# Side-chain replacements in a minibinder against an archaeal thiamine-binding domain protein

The starting design was an 85-residue minibinder that set one strand and one helix against its target, a thiamine-binding protein domain-containing protein from Archaea.

Target sequence: MVSIAEFSIHPIGTGTSVSRYVKRALQAISKIEGLEYQVTPMATILEAQDVRTILRAVEASHEAVRSMGAKRISSTLRIDERLDKPRTMKDKTESVKD

Starting binder: GVEIEIFADEKSVKVKLTITDDDGNTEIINLNFYLNDNGELRVDLEDSEGNVYTLDEEELVAWFGHPVYKKIASEAWEMAAKLLQ

Computed backbone of the complex, before any changes:
């Protein structure tokens, strides 16, 4: 099963040097085995066979940006549900399909 | 689908899960990871009804029913541990 996600990361309060932080995050992502990535103007697209690999890329990105001195970091990950349609709290609290 | 928003600073990692089902209904789960007074990692989970639970890792993972969300919860815990400890 393949997981695909849109990912972006932004340091907060670092001024005009955001591109340097993103470049370092991409360097960290590039070292992760089993991860494919593609940079677009709006986001980095991540693809892996396990969602855990995608989440580890998010972690590595935060560590990389923090190591450059960013104290407050925001990121967003949107997981493509067409490849994985999780049933969560609705399944635990409402069984309405039937 | 699921959208995960992460806000990290020197003392906490906050994770907001926005879960949208096939009918368009949304559920929001907020996770606030922090070190307690003993330096131990904990998470305050706020469900969509406003109930707050203070959990360790095993309790956090067990809170979610679906395997995908168990993986998300486990990896969020590991990220917070590395960023805060």
């Amino acid at each position: 099963m393949v997981s695909i996600a849109e990912f972006s990361i932004h340091p907060i309060g670092t001024g005009t040097s955001v591109s340097r932080y993103v470049k370092r995050a991409l360097q960290a992502i590039s070292k992760i085995e089993g991860l494919e990535y593609q940079v677009t103007p709006m986001a980095t697209i991540l693809e892996a066979q396990d969602v855990r690999t995608i989440l580890r890329a998010v972690e590595a990105s935060h560590e990389a940006v923090r190591s450059m001195g960013a104290k407050r970091i925001s990121s967003t990950l949107r997981i493509d549900e067409r490849l994985d349609k999780p049933r969560t709290m609705k399944d635990k609290t409402e069984s309405v399909k039937d | 689908g699921v959208e995960i928003e992460i806000f990290a600073d020197e003392k906490s990692v906050k994770v907001k899960l926005t879960i949208t089902d096939d009918d368009g209904n949304t559920e929001i789960i907020n996770l606030n990871f922090y070190l307690n007074d003993n330096g131990e990692l904990r998470v305050d989970l706020e469900d969509s009804e406003g109930n707050v639970y203070t959990l360790d890792e095993e309790e956090l993972v067990a809170w979610f029913g679906h395997p995908v969300y168990k993986k998300i919860a486990s990896e969020a815990w590991e990220m917070a541990a590395k960023l805060l400890q």

The binder's first strand paired through backbone hydrogen bonds with the target strand running from Ile73 to Ile79. Its second helix lay along the target helix spanning Val51 to Arg66, where charged residues surround the hydrophobic Leu55. All structures and binding effects here were computed, and none was tested experimentally. Each trial modified the template, meaning the best design up to that point.

## The paired strand and the helix beside it

Trial 1 combined Glu3Arg and Asp21Ser. Binder Glu3 had rested on target Thr76 and formed a salt bridge with Arg78, while binder Asp21 grazed target Lys90. The predicted outcome for target engagement was no change. Arg3 kept the Thr76 contact without the bridge, suggesting that this charge pair contributed little. The template stayed.

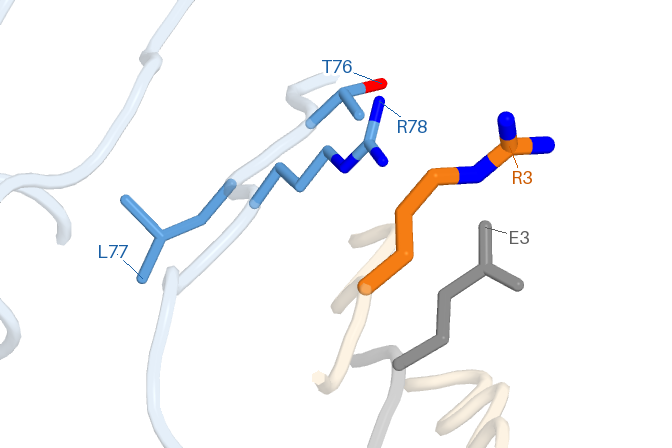
Glu3Arg beside target Thr76, Leu77 and Arg78, with the old side chain gray, the new one orange and target residues blue. Here and below, any dashes link polar atoms that lie close in one sampled model; the description keeps to bonds found in a majority of the models.

Trial 2 paired Glu3Val, at that same strand position, with Lys71Ala. Binder Lys71 had bridged to target Asp50 and leaned on Val51 and the positively charged Arg52. The predicted effect was stronger binding, and this became the template. Val3 lay against target Arg78, and Ala71 against target Arg52. Relief of repulsion near Arg52 may have outweighed the lost salt bridges, although neither replacement was tested alone.

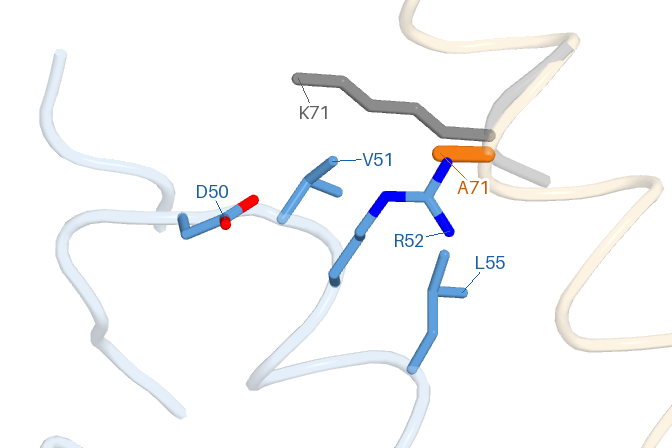
Lys71Ala with target Asp50, Val51, Arg52 and Leu55.

## Facing the target's long loop

Trial 3 made His66Phe and Tyr69Ile, where the old side chains had only brushed the target around Pro86 and Arg87. As far as modelled binding went, the pair was neutral and was not kept. Phe66 settled on target Leu83, while Ile69 had no lasting contact. Gains and losses elsewhere may have cancelled out.

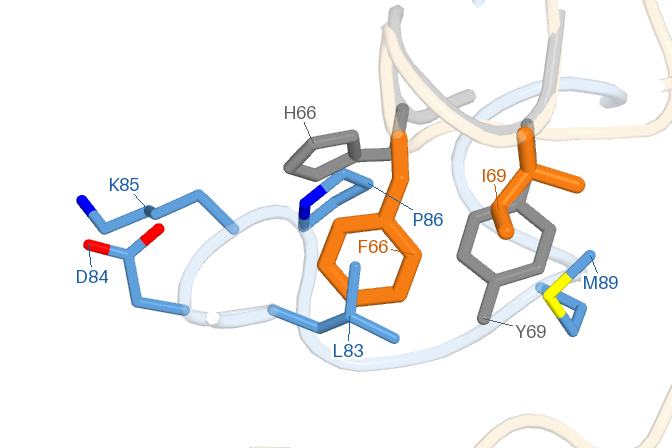
His66Phe and Tyr69Ile near target Leu83 to Pro86 and Met89, with the old binder overlaid on the new pose.

Trial 4 introduced Ile19Leu, Trp63Tyr and Tyr69Asp. Of the old residues, only Tyr69 reached the target in the template, skimming Arg87. The set was expected to leave binding as it was. Tyr63 met target Lys92 and Val96, and Asp69 formed a salt bridge with target Arg87. These peripheral contacts apparently added little, and the template stood.

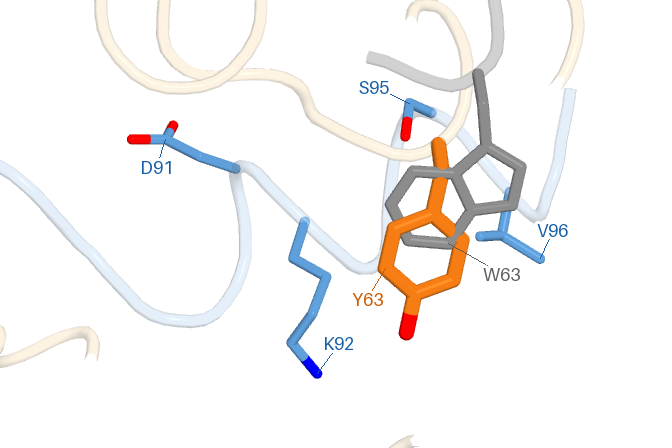
Trp63Tyr with target Asp91, Lys92, Ser95 and Val96.

## Around target Leu55 and Leu77

Trial 5 tested Ala76Leu alone, at a second-helix position with no stable target contact. In the model, the binder appeared to bind more tightly, and the replacement joined the template. Leu76 just reached target Leu55. The larger hydrophobic side chain probably filled space between the helices, though so light a contact may not be the whole explanation.

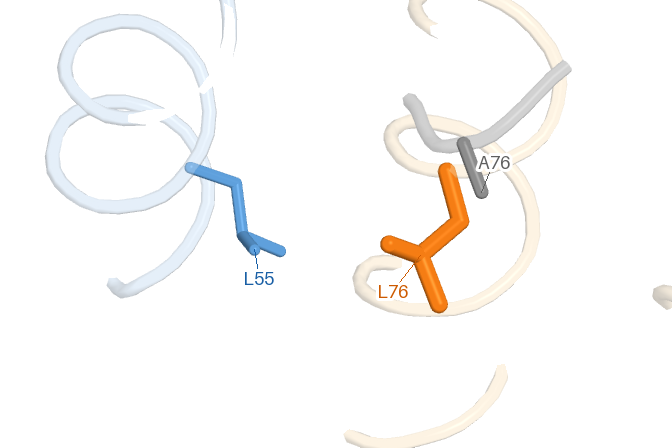
Ala76Leu opposite target Leu55.

Trial 6 combined Val3Trp, Ile4Gln and Ile72Val. Val3 had touched target Arg78, Ile4 target Leu77, and Ile72 target Val51 and Leu55. The predicted outcome was a large loss of binding, so the set was dropped. Trp3 still met Arg78, and Gln4 kept the backbone hydrogen bond, but it placed a polar amide against Leu77. Val72 no longer reached Val51. Burying an amide and thinning the hydrophobic packing were both plausible costs, but the trial could not separate the three replacements.

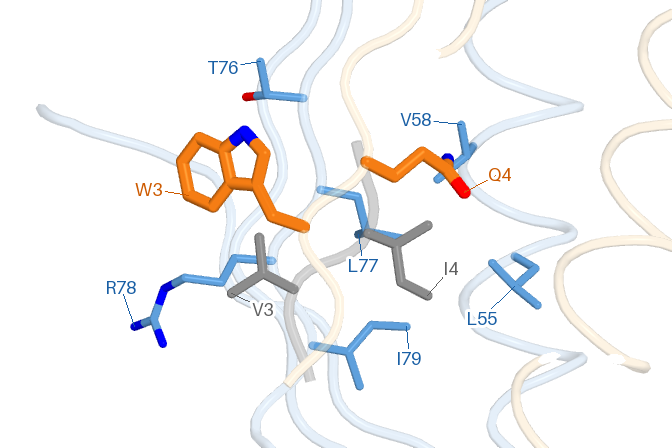
Ile4Gln and Val3Trp with target Leu55, Val58 and Thr76 to Ile79.

## Along the binder's helices

Trial 7 made Ala62Asn in the first helix, where the alanine had grazed target Arg87. Computed binding became neither stronger nor weaker. Asn62 found no steady partner, presumably because it lay outside the main interface, and it was not retained.

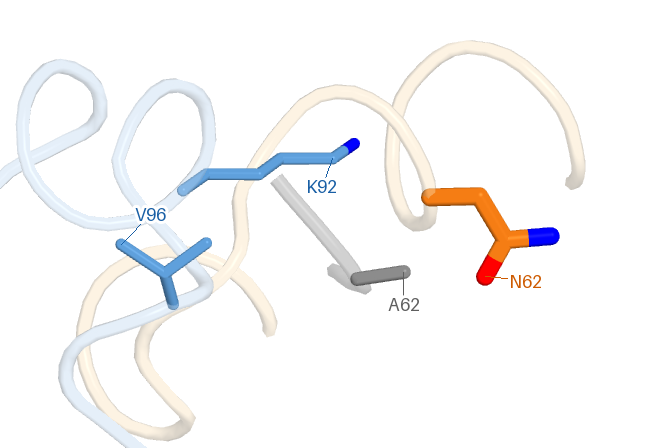
Ala62Asn with target Lys92 and Val96.

Trial 8 tested Tyr69Met, removing a ring that rested on target Leu83 and Pro86 in this template. For predicted binding, it was neutral. Met69 made no lasting target contact, while binder His66 moved against Leu83 and may have compensated. The template kept its tyrosine.

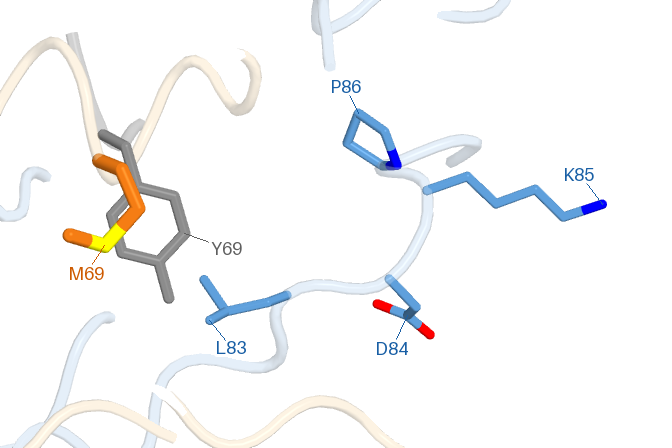
Tyr69Met beside target Leu83, Asp84, Lys85 and Pro86.

Trial 9 brought Gly1His, Leu55Tyr and Ala71Asp into the binder. Gly1 had brushed target Ile79 and Glu81, the binder's own Leu55 had no steady target contact, and Ala71 touched target Arg52. The set was expected to leave binding unchanged and was set aside. His1 made only glancing contact and Tyr55 none, but Asp71 formed a salt bridge with Arg52. Such surface pairs often barely repay the cost of shedding water, which may have applied here.

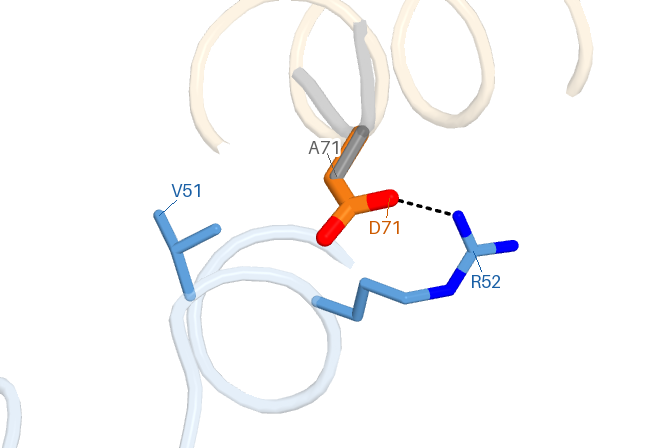
Ala71Asp with target Val51 and Arg52.

Trial 10 combined Asp21Trp, Ile72Trp and Lys82Asn. Asp21 had no stable partner, Ile72 sat on target Val51 and Leu55, and Lys82 bridged to target Glu59. The modelled binder appeared to bind just as tightly, so the template stayed. Trp21 covered target Leu83 to Pro86, Trp72 extended to target Leu77 and Ile79, and Asn82 hydrogen bonded to Glu59. Losing the salt bridge and some contacts with target loops may have offset the added packing.

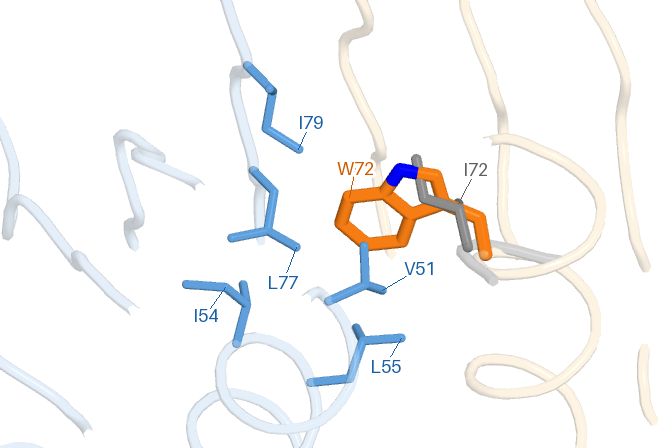
Ile72Trp among target Val51, Ile54, Leu55, Leu77 and Ile79.

## The binder's sheet and the interface rim

Trial 11 made Phe7Tyr and Glu10Tyr, whose old side chains had touched target Ser74 and Lys71, respectively. The predicted outcome was no change, and neither was kept. Tyr7 stayed on Ser74, its hydroxyl apparently adding nothing, while Tyr10 only skimmed target Arg66 and Lys71.

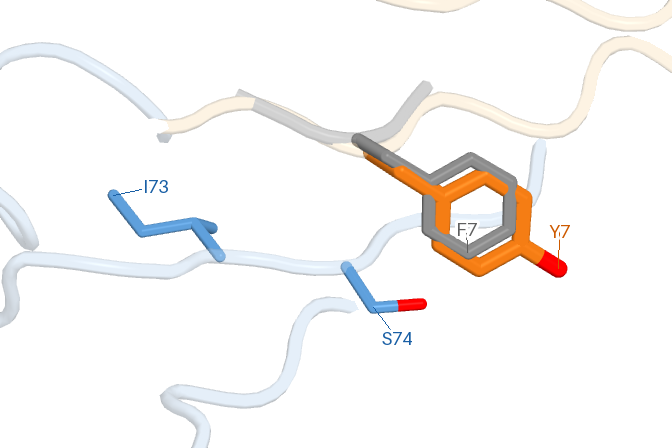
Phe7Tyr beside target Ile73 and Ser74.

Trial 12 paired Glu5Ser with Glu27Thr. Glu5 had lightly touched target Ser75 and Thr76, and Glu27 target Pro86. The expected effect was neither stronger nor weaker binding. Ser5 kept the faint contacts and Thr27 had none, suggesting that neither glutamate carried much load. The template was unchanged.

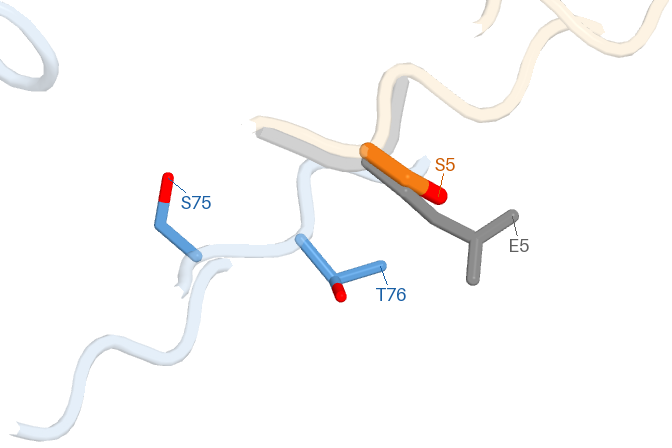
Glu5Ser with target Ser75 and Thr76.

Trial 13 tested Ile19Leu alone, where the isoleucine now lay against target Pro86. As far as computed binding went, it was neutral and was not adopted. Leu19 met Pro86 more loosely, another hint that this contact mattered little.

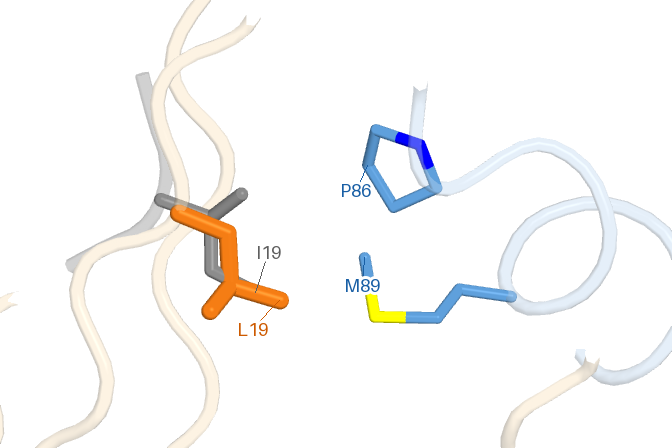
Ile19Leu near target Pro86 and Met89.

Trial 14 combined Phe7Glu, Tyr69Met and Glu78Lys. Phe7 had rested on target Ser74 and Tyr69 on target Leu83 and Pro86, while Glu78 grazed target Glu59. The set was expected to improve binding and became the template. Glu7 touched target Ile12 and formed a salt bridge with Arg72, and binder Glu10 gained one with target Lys71. Met69 had no steady contact, and Lys78 sat near the like-charged target Arg56. Since Tyr69Met alone had been neutral, the charge pairing around Glu7 was the most plausible cause, though no variant isolated it.

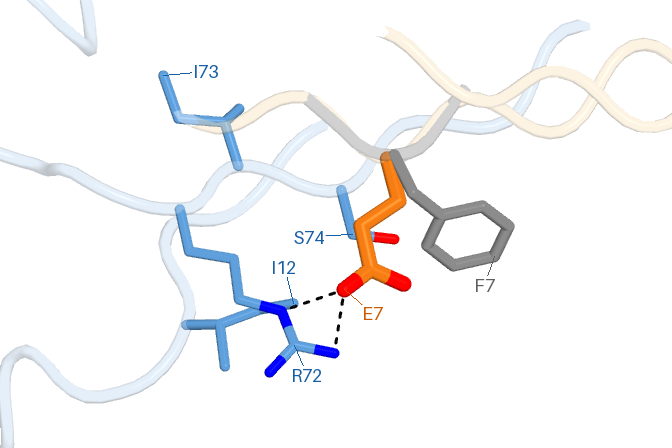
Phe7Glu with target Ile12, Arg72, Ile73 and Ser74.

Trial 15 made Ile4Val, shortening a residue that both lay against target Leu77 and paired with its backbone. The binder appeared to bind just as tightly in the model. Val4 preserved both interactions, probably because valine is also hydrophobic and well suited to a strand. Isoleucine stayed in the template.

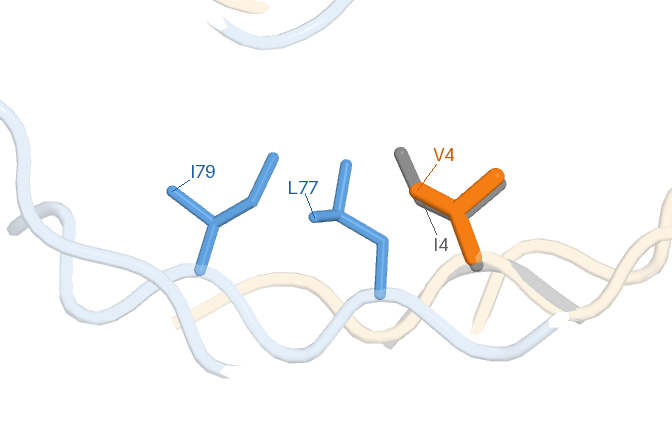
Ile4Val beside target Leu77 and Ile79.

Trial 16 tested Val68Ile, where the valine had touched target Leu83. The predicted outcome for engagement was no change, so it was not carried forward. Ile68 also reached target Glu81, but an extra methyl group beside a charged loop residue presumably offered little.

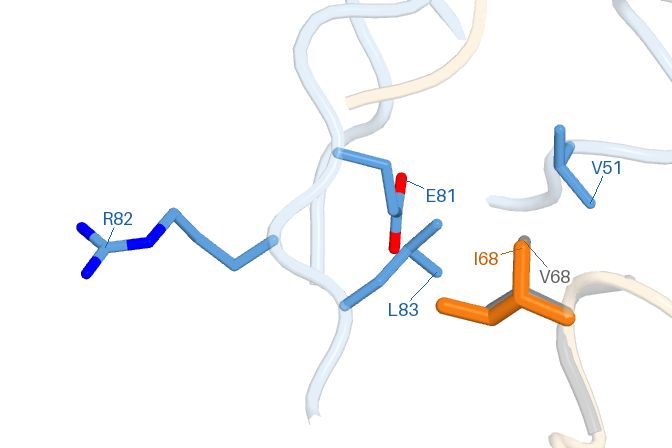
Val68Ile with target Val51, Glu81, Arg82 and Leu83, the old binder overlaid on the new pose.

## The whole interface

The best design was the template from trial 14, predicted to bind far better than the start and modelled with a confident interface. It carried Glu3Val, Phe7Glu, Tyr69Met, Lys71Ala, Ala76Leu and Glu78Lys.

Final binder: GVVIEIEADEKSVKVKLTITDDDGNTEIINLNFYLNDNGELRVDLEDSEGNVYTLDEEELVAWFGHPVMKAIASELWKMAAKLLQ

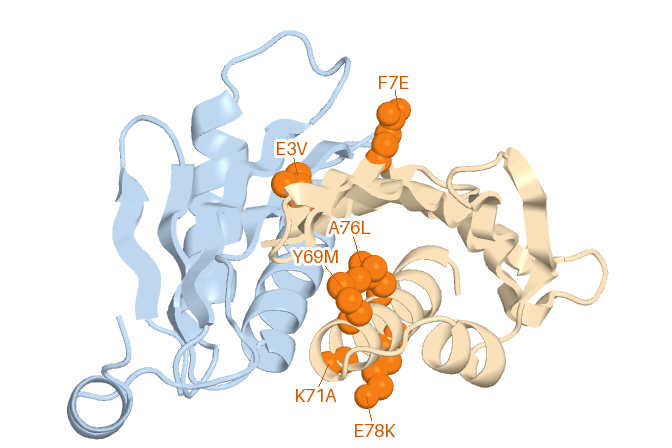
The final complex, with the target pale blue, the binder pale orange and side chains that differ from the start as orange spheres.

The predictions favored a binder strand whose positions 2, 4, 6 and 8 paired with the target backbone from Ile79 to Ile73. Isoleucine or valine suited position 4 against target Leu77, and the best design had glutamates at 7 and 10 facing target Arg72 and Lys71.

On the binder helix, they favored hydrophobic side chains at 72, 76, 79 and 83, covering target Val51, Leu55, Val58 and His62, with leucine preferred to alanine at 76. Salt bridges from binder Glu75 to target Arg56 and from binder Lys82 to target Glu63 flanked that stripe. Alanine or aspartate served equally at binder position 71.

The features to avoid, inferred from combined replacements, were a positive charge at that position beside target Arg52, and a polar residue at 4 together with a smaller one at 72 and a bulky one at 3. Extra contacts with the target from Leu83 onward brought no clear predicted gain.